# Designing a minibinder for a nucleoside diphosphate kinase regulator

Our target is the nucleoside diphosphate kinase regulator from Polyangia.

Target sequence: MSSPPIVVSVEDRDRLSRLIEQTATAIAESLEVELDRARVLPSHDVPPNVVVMNSDIEYEDTTTGQRRRVRLVYPSDANTTDGRISVLAPLGCALLGLQVGHEIDWRMPGGVRRLRVLGVTPPARKED

Starting binder: DEKISKEEFLKAFDEFFDEWMLNYDGSKESKEKFLEIARKFLKQNPELAEEYKEFLGEFYIRR

Folding the sequences together gives this model.
């Protein structure tokens, strides 16, 4: 049973599509598959608890209980020291379009590593 | 006589994975550390080498 489609804004879908065309990585191909099946909405219709580009996300590693905060950004704005994670990084790709309460599971030799989205802060409404 | 426990193997993997999540390639240092530990562990546990082979290959993307 496949997972449900992610939710993305029209604006994010369009810019991400251009980024994907310019990037030849496995993550970009995976993101393209997700965008092709995504539920696309106008920006004002995307619920505020959905991870969108430039939002701040708090998540928990359910294995360790450790909580972290990151901002999901385009690659040119990425700086992992400042918590700005590229949408083309594995974590960024997995977070896009999730909602608060949703989880990411990674299978690995020791079992499943699971991250849970605890909160989303939408980007500022000002246009830059 | 360097015996690698399953716990040491899994810890090294977790550290590499944490960095990989944030930055597709991870740090070269943590990846090399993990691979060194993994080779020793799987050599000592050959029954697991085949089981884990495909998983470890996923971190070597080449064109």
């Amino acid at each position: 049973m496949s997972s449900p489609p992610i939710v993305v804004s029209v604006e994010d879908r369009d810019r991400l599509s251009r980024l994907i065309e310019q990037t030849a990585t496995a993550i970009a191909e995976s993101l393209e598959v997700e965008l092709d099946r995504a539920r696309v909405l106008p920006s004002h219709d995307v619920p505020p608890n959905v991870v969108v580009m430039n939002s701040d996300i708090e998540y928990e590693d359910t294995t360790t209980g450790q909580r972290r905060r990151v901002r999901l950004v385009y690659p040119s704005d990425a700086n992992t020291t400042d918590g700005r994670i590229s949408v083309l990084a594995p974590l960024g790709c997995a977070l896009l379009g999730l909602q608060v309460g949703h989880e990411i599971d990674w299978r690995m030799p020791g079992g499943v590593r699971r991250l849970r989205v605890l909160g989303v802060t939408p980007p500022a409404r000002k246009e830059d | 006589d360097e015996k690698i426990s399953k716990e040491e193997f899994l810890k090294a993997f977790d550290e590499f994975f944490d960095e990989w999540m944030l930055n597709y390639d991870g740090s070269k240092e943590s990846k090399e550390k993990f691979l060194e530990i993994a080779r020793k562990f799987l050599k000592q546990n050959p029954e697991l080498a085949e089981e884990y082979k495909e998983f470890l290959g996923e971190f070597y993307i080449r064109r």

Every structure and binding effect we discuss is predicted by computation, not measured in a laboratory.

## 1. S27T, F55H, Y60L

Our first candidate carries S27T, F55H and Y60L, and we note improved predicted affinity. In the binder's third helix, His55 keeps the phenylalanine's place against target Arg107, Met108 and Pro109. Positions 27 and 60 make no lasting target contact, but binder Leu56 now reaches Pro109 and binder Phe59 reaches Met108. That helix may simply sit better. All three mutations go forward in the parent, our best design so far.

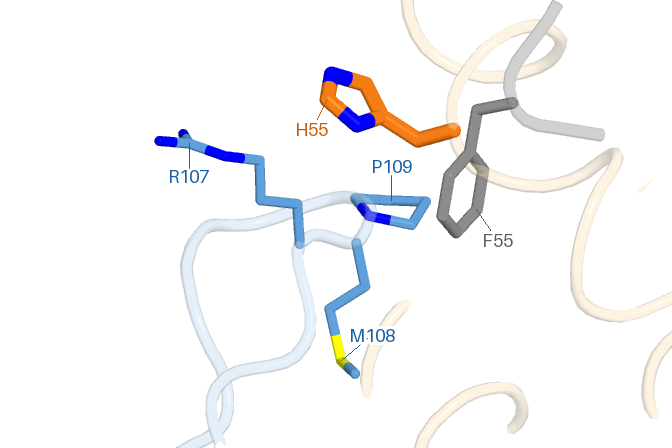
F55H beside target Arg107, Met108 and Pro109, with the old side chain gray, the new one orange and target residues blue. Dashes in these pictures mark polar contacts in a single prediction; the text follows the consensus of the predictions, so the two can differ.

## 2. F17L, M21D, R63E

The model suggests that F17L, M21D and R63E greatly loosen binding. No reliable pose emerges. In the parent's first helix, Phe17 lies against target Trp106, Met108 and Arg113, and Met21 against Trp106 and Leu115, while terminal Arg63 only grazes the target. Shrinking a ring and putting charge into a greasy patch could both be costly.

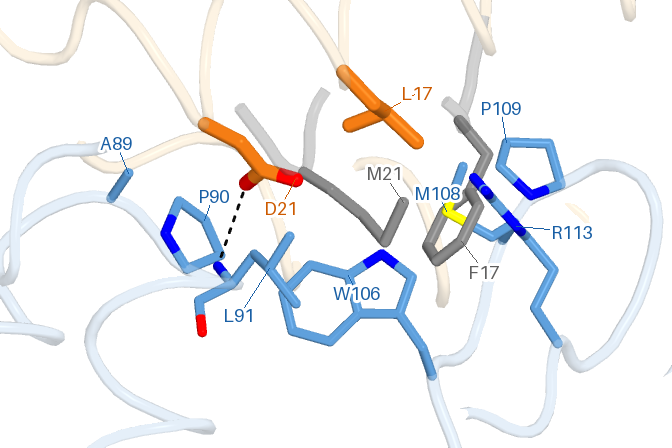
M21D and F17L near target Leu91, Trp106, Met108 and Arg113.

## 3. L10Q, F17L, Y24L

Here we model L10Q, F17L and Y24L, which appear to impair binding severely. Again the placement is uncertain. Besides Phe17, we alter binder Leu10, which covered target Pro109 and Gly110, and loop residue Tyr24, which covered Ile27 and Pro90. Each mutation removes nonpolar surface, so we cannot single one out.

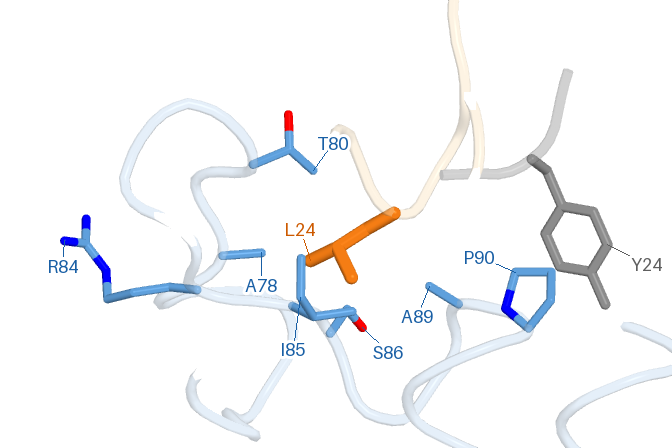
Y24L, laid onto the earlier design's pose, near target Ile85, Ala89 and Pro90.

## 4. F17L, M21Q, L56Y

With F17L, M21Q and L56Y, predicted affinity falls sharply, and there is no trustworthy pose. Glutamine is polar where Met21 met target Trp106 and Leu115, and tyrosine is bulky where Leu56 met Pro109. F17L is common to these three setbacks, which makes it a suspect, though it is never tested alone.

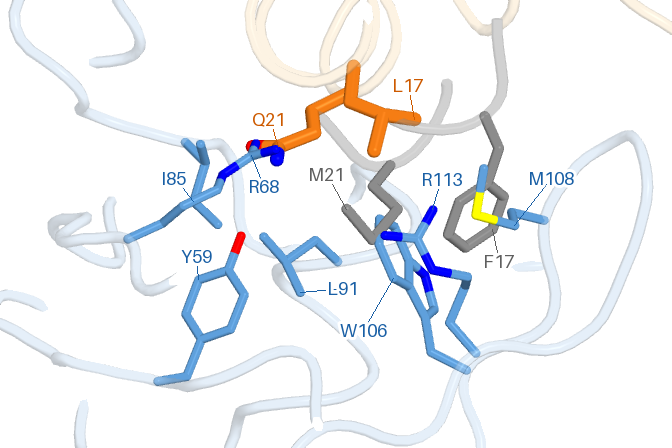
M21Q and F17L near target Leu91, Trp106, Met108 and Arg113.

## 5. R63Q

The modeled complex suggests that R63Q tightens binding. The binder's final residue, which as arginine only brushed target Thr25, now rests against Ile27. A shorter, uncharged side chain plausibly settles more easily beside this hydrophobic residue. This time we can credit a single mutation, and we keep it.

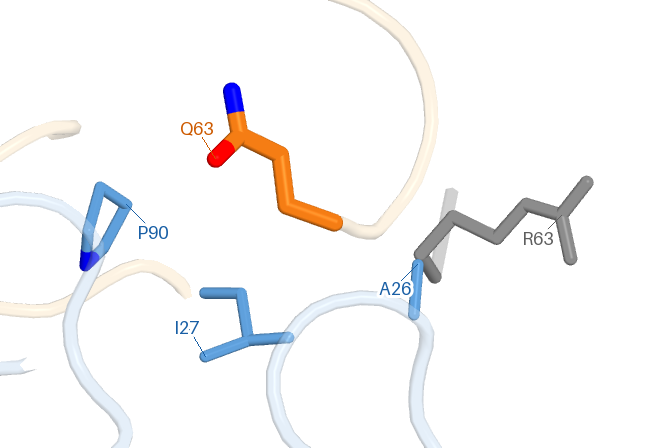
R63Q near target Ala26, Ile27 and Pro90, with the old binder laid onto the new pose.

## 6. F16L

Next we model F16L, and it appears to impair binding badly. Neither side chain at this first-helix position holds a target contact. Yet binder Phe9 loses target Pro109, and binder Phe59 loses Trp106 and Met108. We can infer that Phe16 supports the binder's own fold, holding other residues where the target needs them.

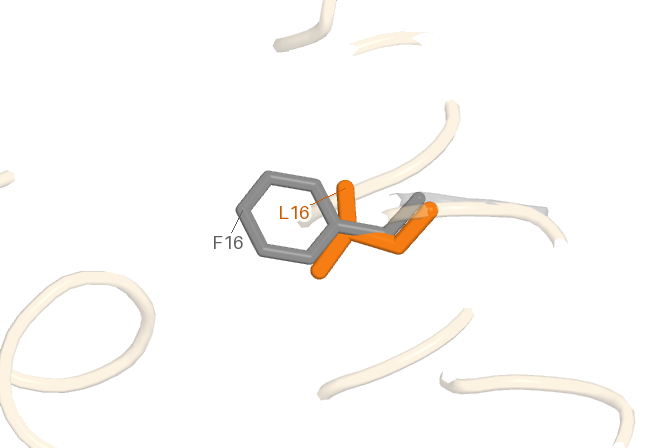
F16L, with no target residue close enough to draw.

## 7. F13Y, F41I, N45H

For F13Y, F41I and N45H, we note stronger predicted affinity. Tyr13 keeps target Met108 but releases Pro109, while positions 41 and 45 stay off the interface. Binder Phe9 and Leu10 also leave Pro109, and Asp14 loses its salt bridge to target Arg113. In exchange, binder Met21 gains target Leu115, and Asn23 hydrogen-bonds to target Thr80. The first helix seems to shift its grip toward its far end. This becomes the parent.

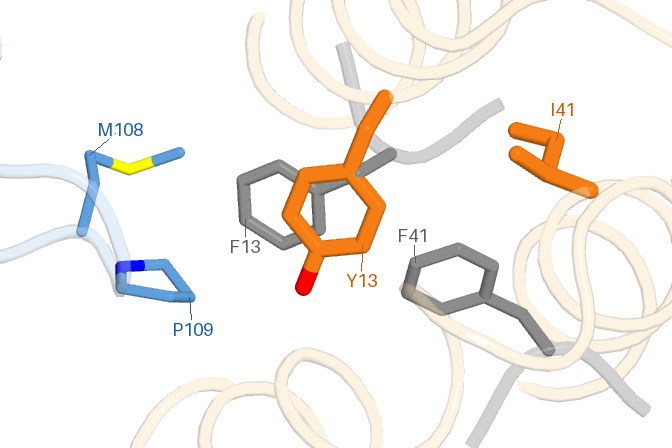
F13Y and F41I, with target Met108 and Pro109.

## 8. W20E

The model suggests that W20E loosens binding dramatically, leaving no dependable pose. In the first helix, Trp20 spans target Pro90 and Trp106. Proline and tryptophan rings are good partners for a broad aromatic face, which a small, charged glutamate probably cannot replace.

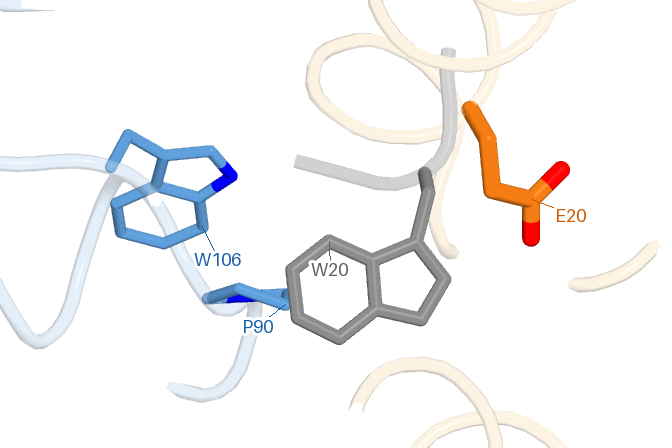
W20E beside target Pro90 and Trp106.

## 9. Y24F, G57Y, R62G

Now we model Y24F, G57Y and R62G, which appear to enhance binding. Phe24 retains target Ile27 and Pro90, so the hydroxyl seems dispensable. In the third helix, Tyr57 makes no stable target contact, and Gly62 gives up a faint touch on target Ala26. These contacts do not explain the gain. All three mutations enter the parent.

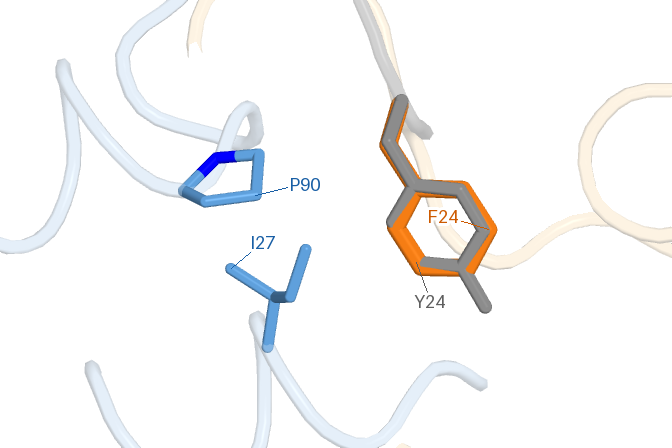
Y24F beside target Ile27 and Pro90.

## 10. Y13W, M21L, F59M

With Y13W, M21L and F59M, predicted affinity stays about the same. Leu21 preserves the backbone hydrogen bond to target Leu91 and the contact with Trp106, trading Leu115 for packing against Leu91. Trp13 only skims target Met108, and Met59 lets go of Arg107, but binder Tyr52 gains a hydrogen bond to the backbone of target Gly110. Gains and losses may cancel, and the parent stays.

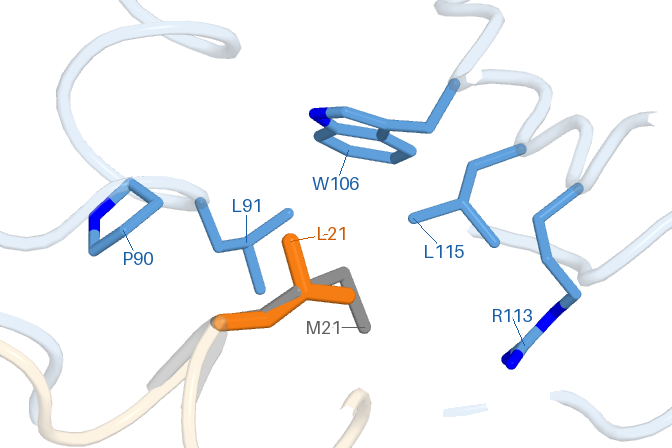
M21L among target Pro90, Leu91, Trp106, Arg113 and Leu115.

## 11. D14S, M21I, Y52M

The modeled complex suggests that D14S, M21I and Y52M loosen binding substantially. Ile21 has the same partners as Leu21 did, Ser14 hydrogen-bonds to target Arg113, and Met52 still meets Pro109. The losses lie elsewhere: binder Trp20 leaves target Trp106, and His55 loses both Met108 and its hydrogen bond to the Arg107 backbone. Isoleucine's branching near the backbone may disturb the helix, but the other mutations could equally be responsible.

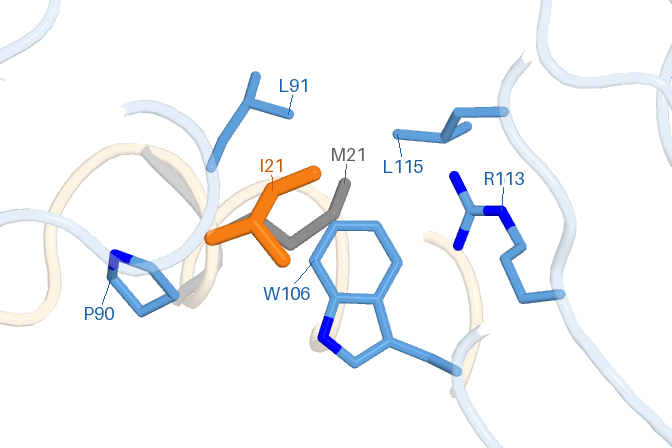
M21I among target Pro90, Leu91, Trp106, Arg113 and Leu115.

## 12. F17Y, D18Q, F24V

This candidate models F17Y, D18Q and F24V, and binding appears far weaker. We have no convincing pose, so we reason from the parent. Binder Asp18 forms salt bridges with target Arg68 and Arg113, which neutral glutamine cannot do. Tyr17 brings a hydroxyl toward Trp106 and Met108, and Val24 offers less cover for Ile27 and Pro90.

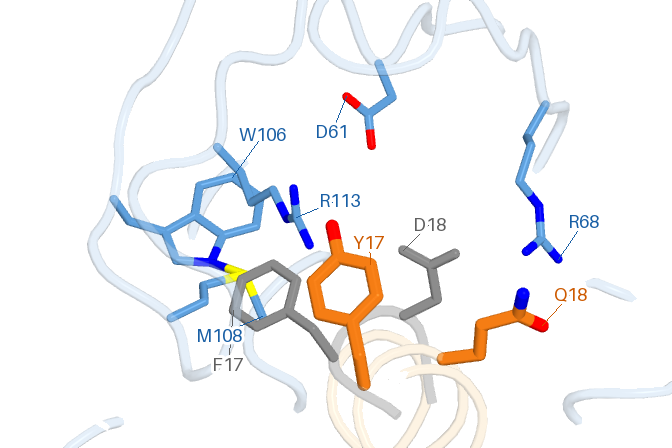
F17Y and D18Q near target Arg68, Trp106, Met108 and Arg113.

## 13. D14N, D18L, E51M

For D14N, D18L and E51M, we note a steep drop in predicted affinity. Asn14 hydrogen-bonds to target Arg113, but Leu18 merely leans on Arg68, and Met51 has less contact with Pro109 than glutamate had. Binder His55 and Phe59 gain packing on target Arg107 and Trp106, respectively. That apparently cannot make up for removing acids opposite the target's arginines.

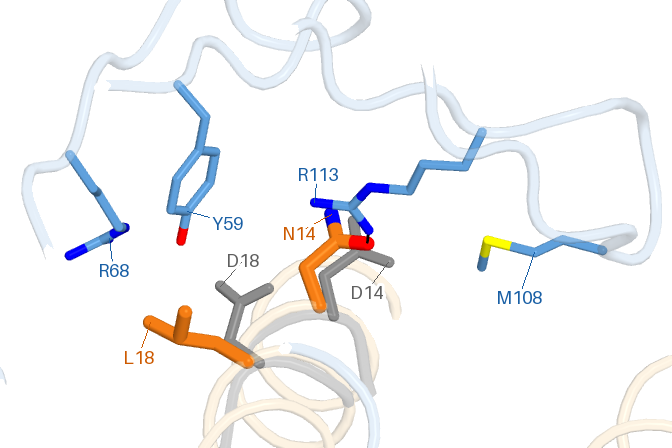
D18L and D14N near target Arg68, Met108 and Arg113.

## 14. Y13F, L22F, D25S

The model suggests that Y13F, L22F and D25S loosen binding considerably. In the first helix, Phe22 sits firmly against target Arg68, Ile85 and Leu91, where leucine made only glancing contacts, and binder Phe59 gains Trp106. But Phe13 hardly reaches target Met108, loop residue Ser25 loses light touches on Ile27 and Leu88, and binder Glu51 leaves Pro109. The added bulk may nudge the binder out of place.

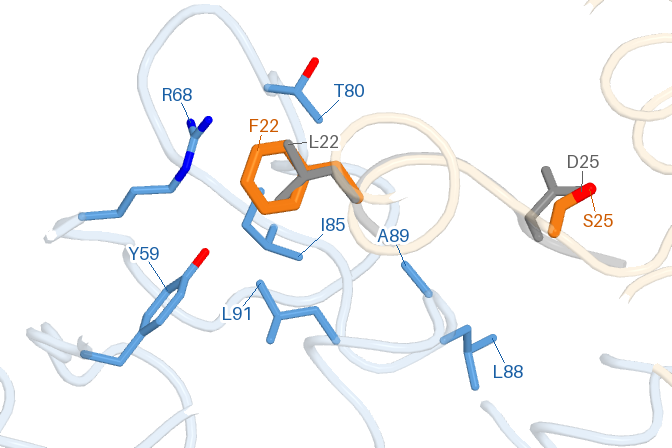
L22F and D25S near target Arg68, Ile85, Leu88 and Leu91.

## 15. D14A, D18E, W20Y

What we model here is D14A, D18E and W20Y, and they appear to impair binding. Ala14 loses the hydrogen bond to target Arg113, and Glu18 pairs only with Arg68. Tyr20 keeps target Pro90 but misses Trp106, while binder Met21 shifts from Leu115 toward Pro90 and Leu91. Keeping a charge or a ring may not suffice when its reach changes.

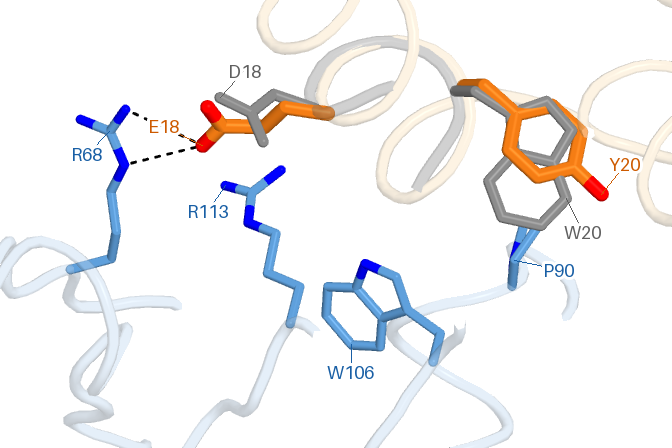
D18E and W20Y with target Arg68, Pro90, Trp106 and Arg113.

## 16. D18N, M21V, D25F

With D18N, M21V and D25F, predicted affinity plunges and the pose is unresolved. Asparagine keeps the size of Asp18 without the charge that suited target Arg68 and Arg113. Valine may be too short to reach Trp106 and Leu115, and Phe25 puts a large ring in a loop that only skirted the target.

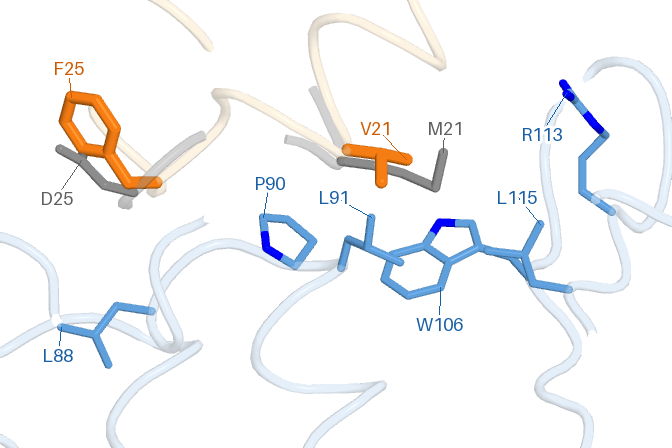
M21V and D25F near target Leu88, Pro90, Leu91 and Trp106.

## 17. F17M, D18L, N23D

The modeled complex suggests that F17M, D18L and N23D loosen binding. Met17 keeps target Met108 but loses Trp106 and Arg113, perhaps for want of a flat ring. Leu18 again forfeits the salt bridges, and Asp23 touches target Thr80 without hydrogen-bonding. Binder Leu22 gains target Ile85, while Met21 loses Leu115.

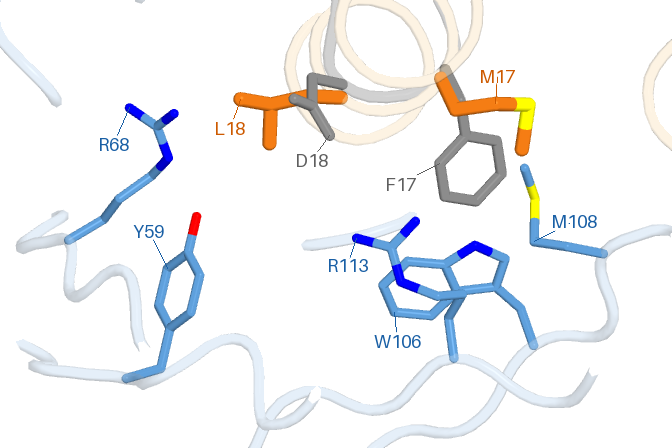
F17M and D18L near target Arg68, Trp106, Met108 and Arg113.

## 18. D18Q, M21Y, F24I

Here we model D18Q, M21Y and F24I, which appear to impair binding severely, with no credible pose. Gln18 lacks the charge for the target's arginines, Tyr21 may crowd Trp106 and Leu115, and Ile24 removes the ring over Ile27 and Pro90. Any of these could contribute.

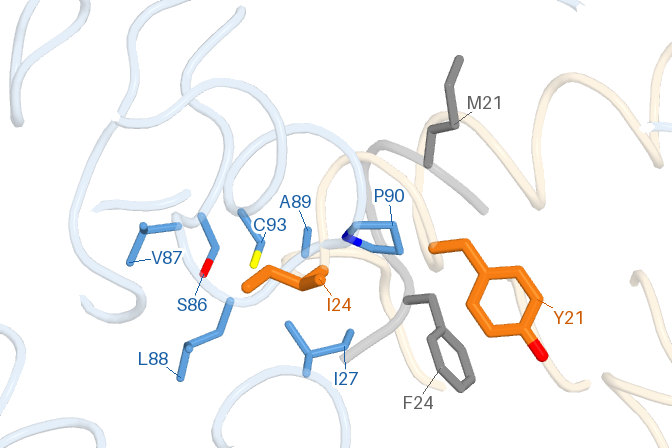
M21Y and F24I, laid onto the earlier design's pose, near target Ile27, Leu88 and Pro90.

## What this target wants

Our best design is candidate 9, which includes the mutations from candidates 1, 5 and 7. Its modeled interface is confident, and it is predicted to bind far better than the start.

Final binder: DEKISKEEFLKAYDEFFDEWMLNFDGTKESKEKFLEIARKILKQHPELAEEYKEHLYEFLIGQ

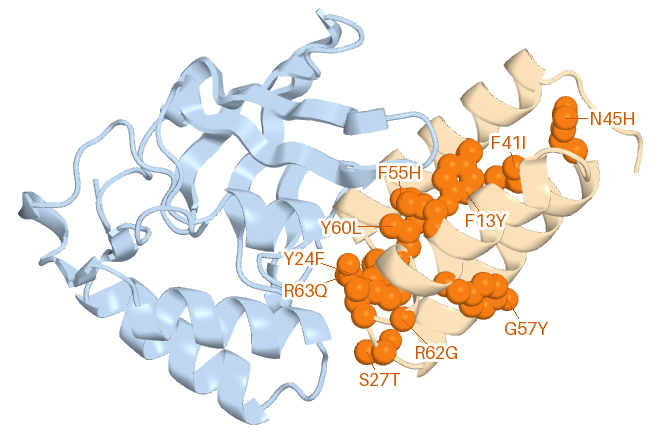
The final complex, with the target pale blue, the binder pale orange and side chains that differ from the start as orange spheres.

The predictions favor a nonpolar face on and just beyond the binder's first helix: Phe17 against target Trp106, Met108 and Arg113, Trp20 across Pro90 and Trp106, and an aromatic ring at 24 over Ile27 and Pro90. Position 21, whose backbone bonds to target Leu91, suits methionine and appears to tolerate leucine.

Around that face, they favor binder Asp18 between target Arg68 and Arg113, Asp14 near Arg113, Asn23 bonding to Thr80, and Tyr13 on Met108. From the third helix, Glu51, Tyr52, His55 and Phe59 cover the target's Arg107 to Pro109 stretch, and glutamine is preferred to arginine at the binder's tip.

The clearest things to avoid are glutamate at 20 and leucine in place of Phe16, a residue that matters without holding a target contact. Every candidate replacing Phe17 or Asp18, removing the ring at 24, or putting a polar, aromatic or beta-branched residue at 21 also has weaker predicted binding, though those mutations always come with others, so their individual costs remain uncertain.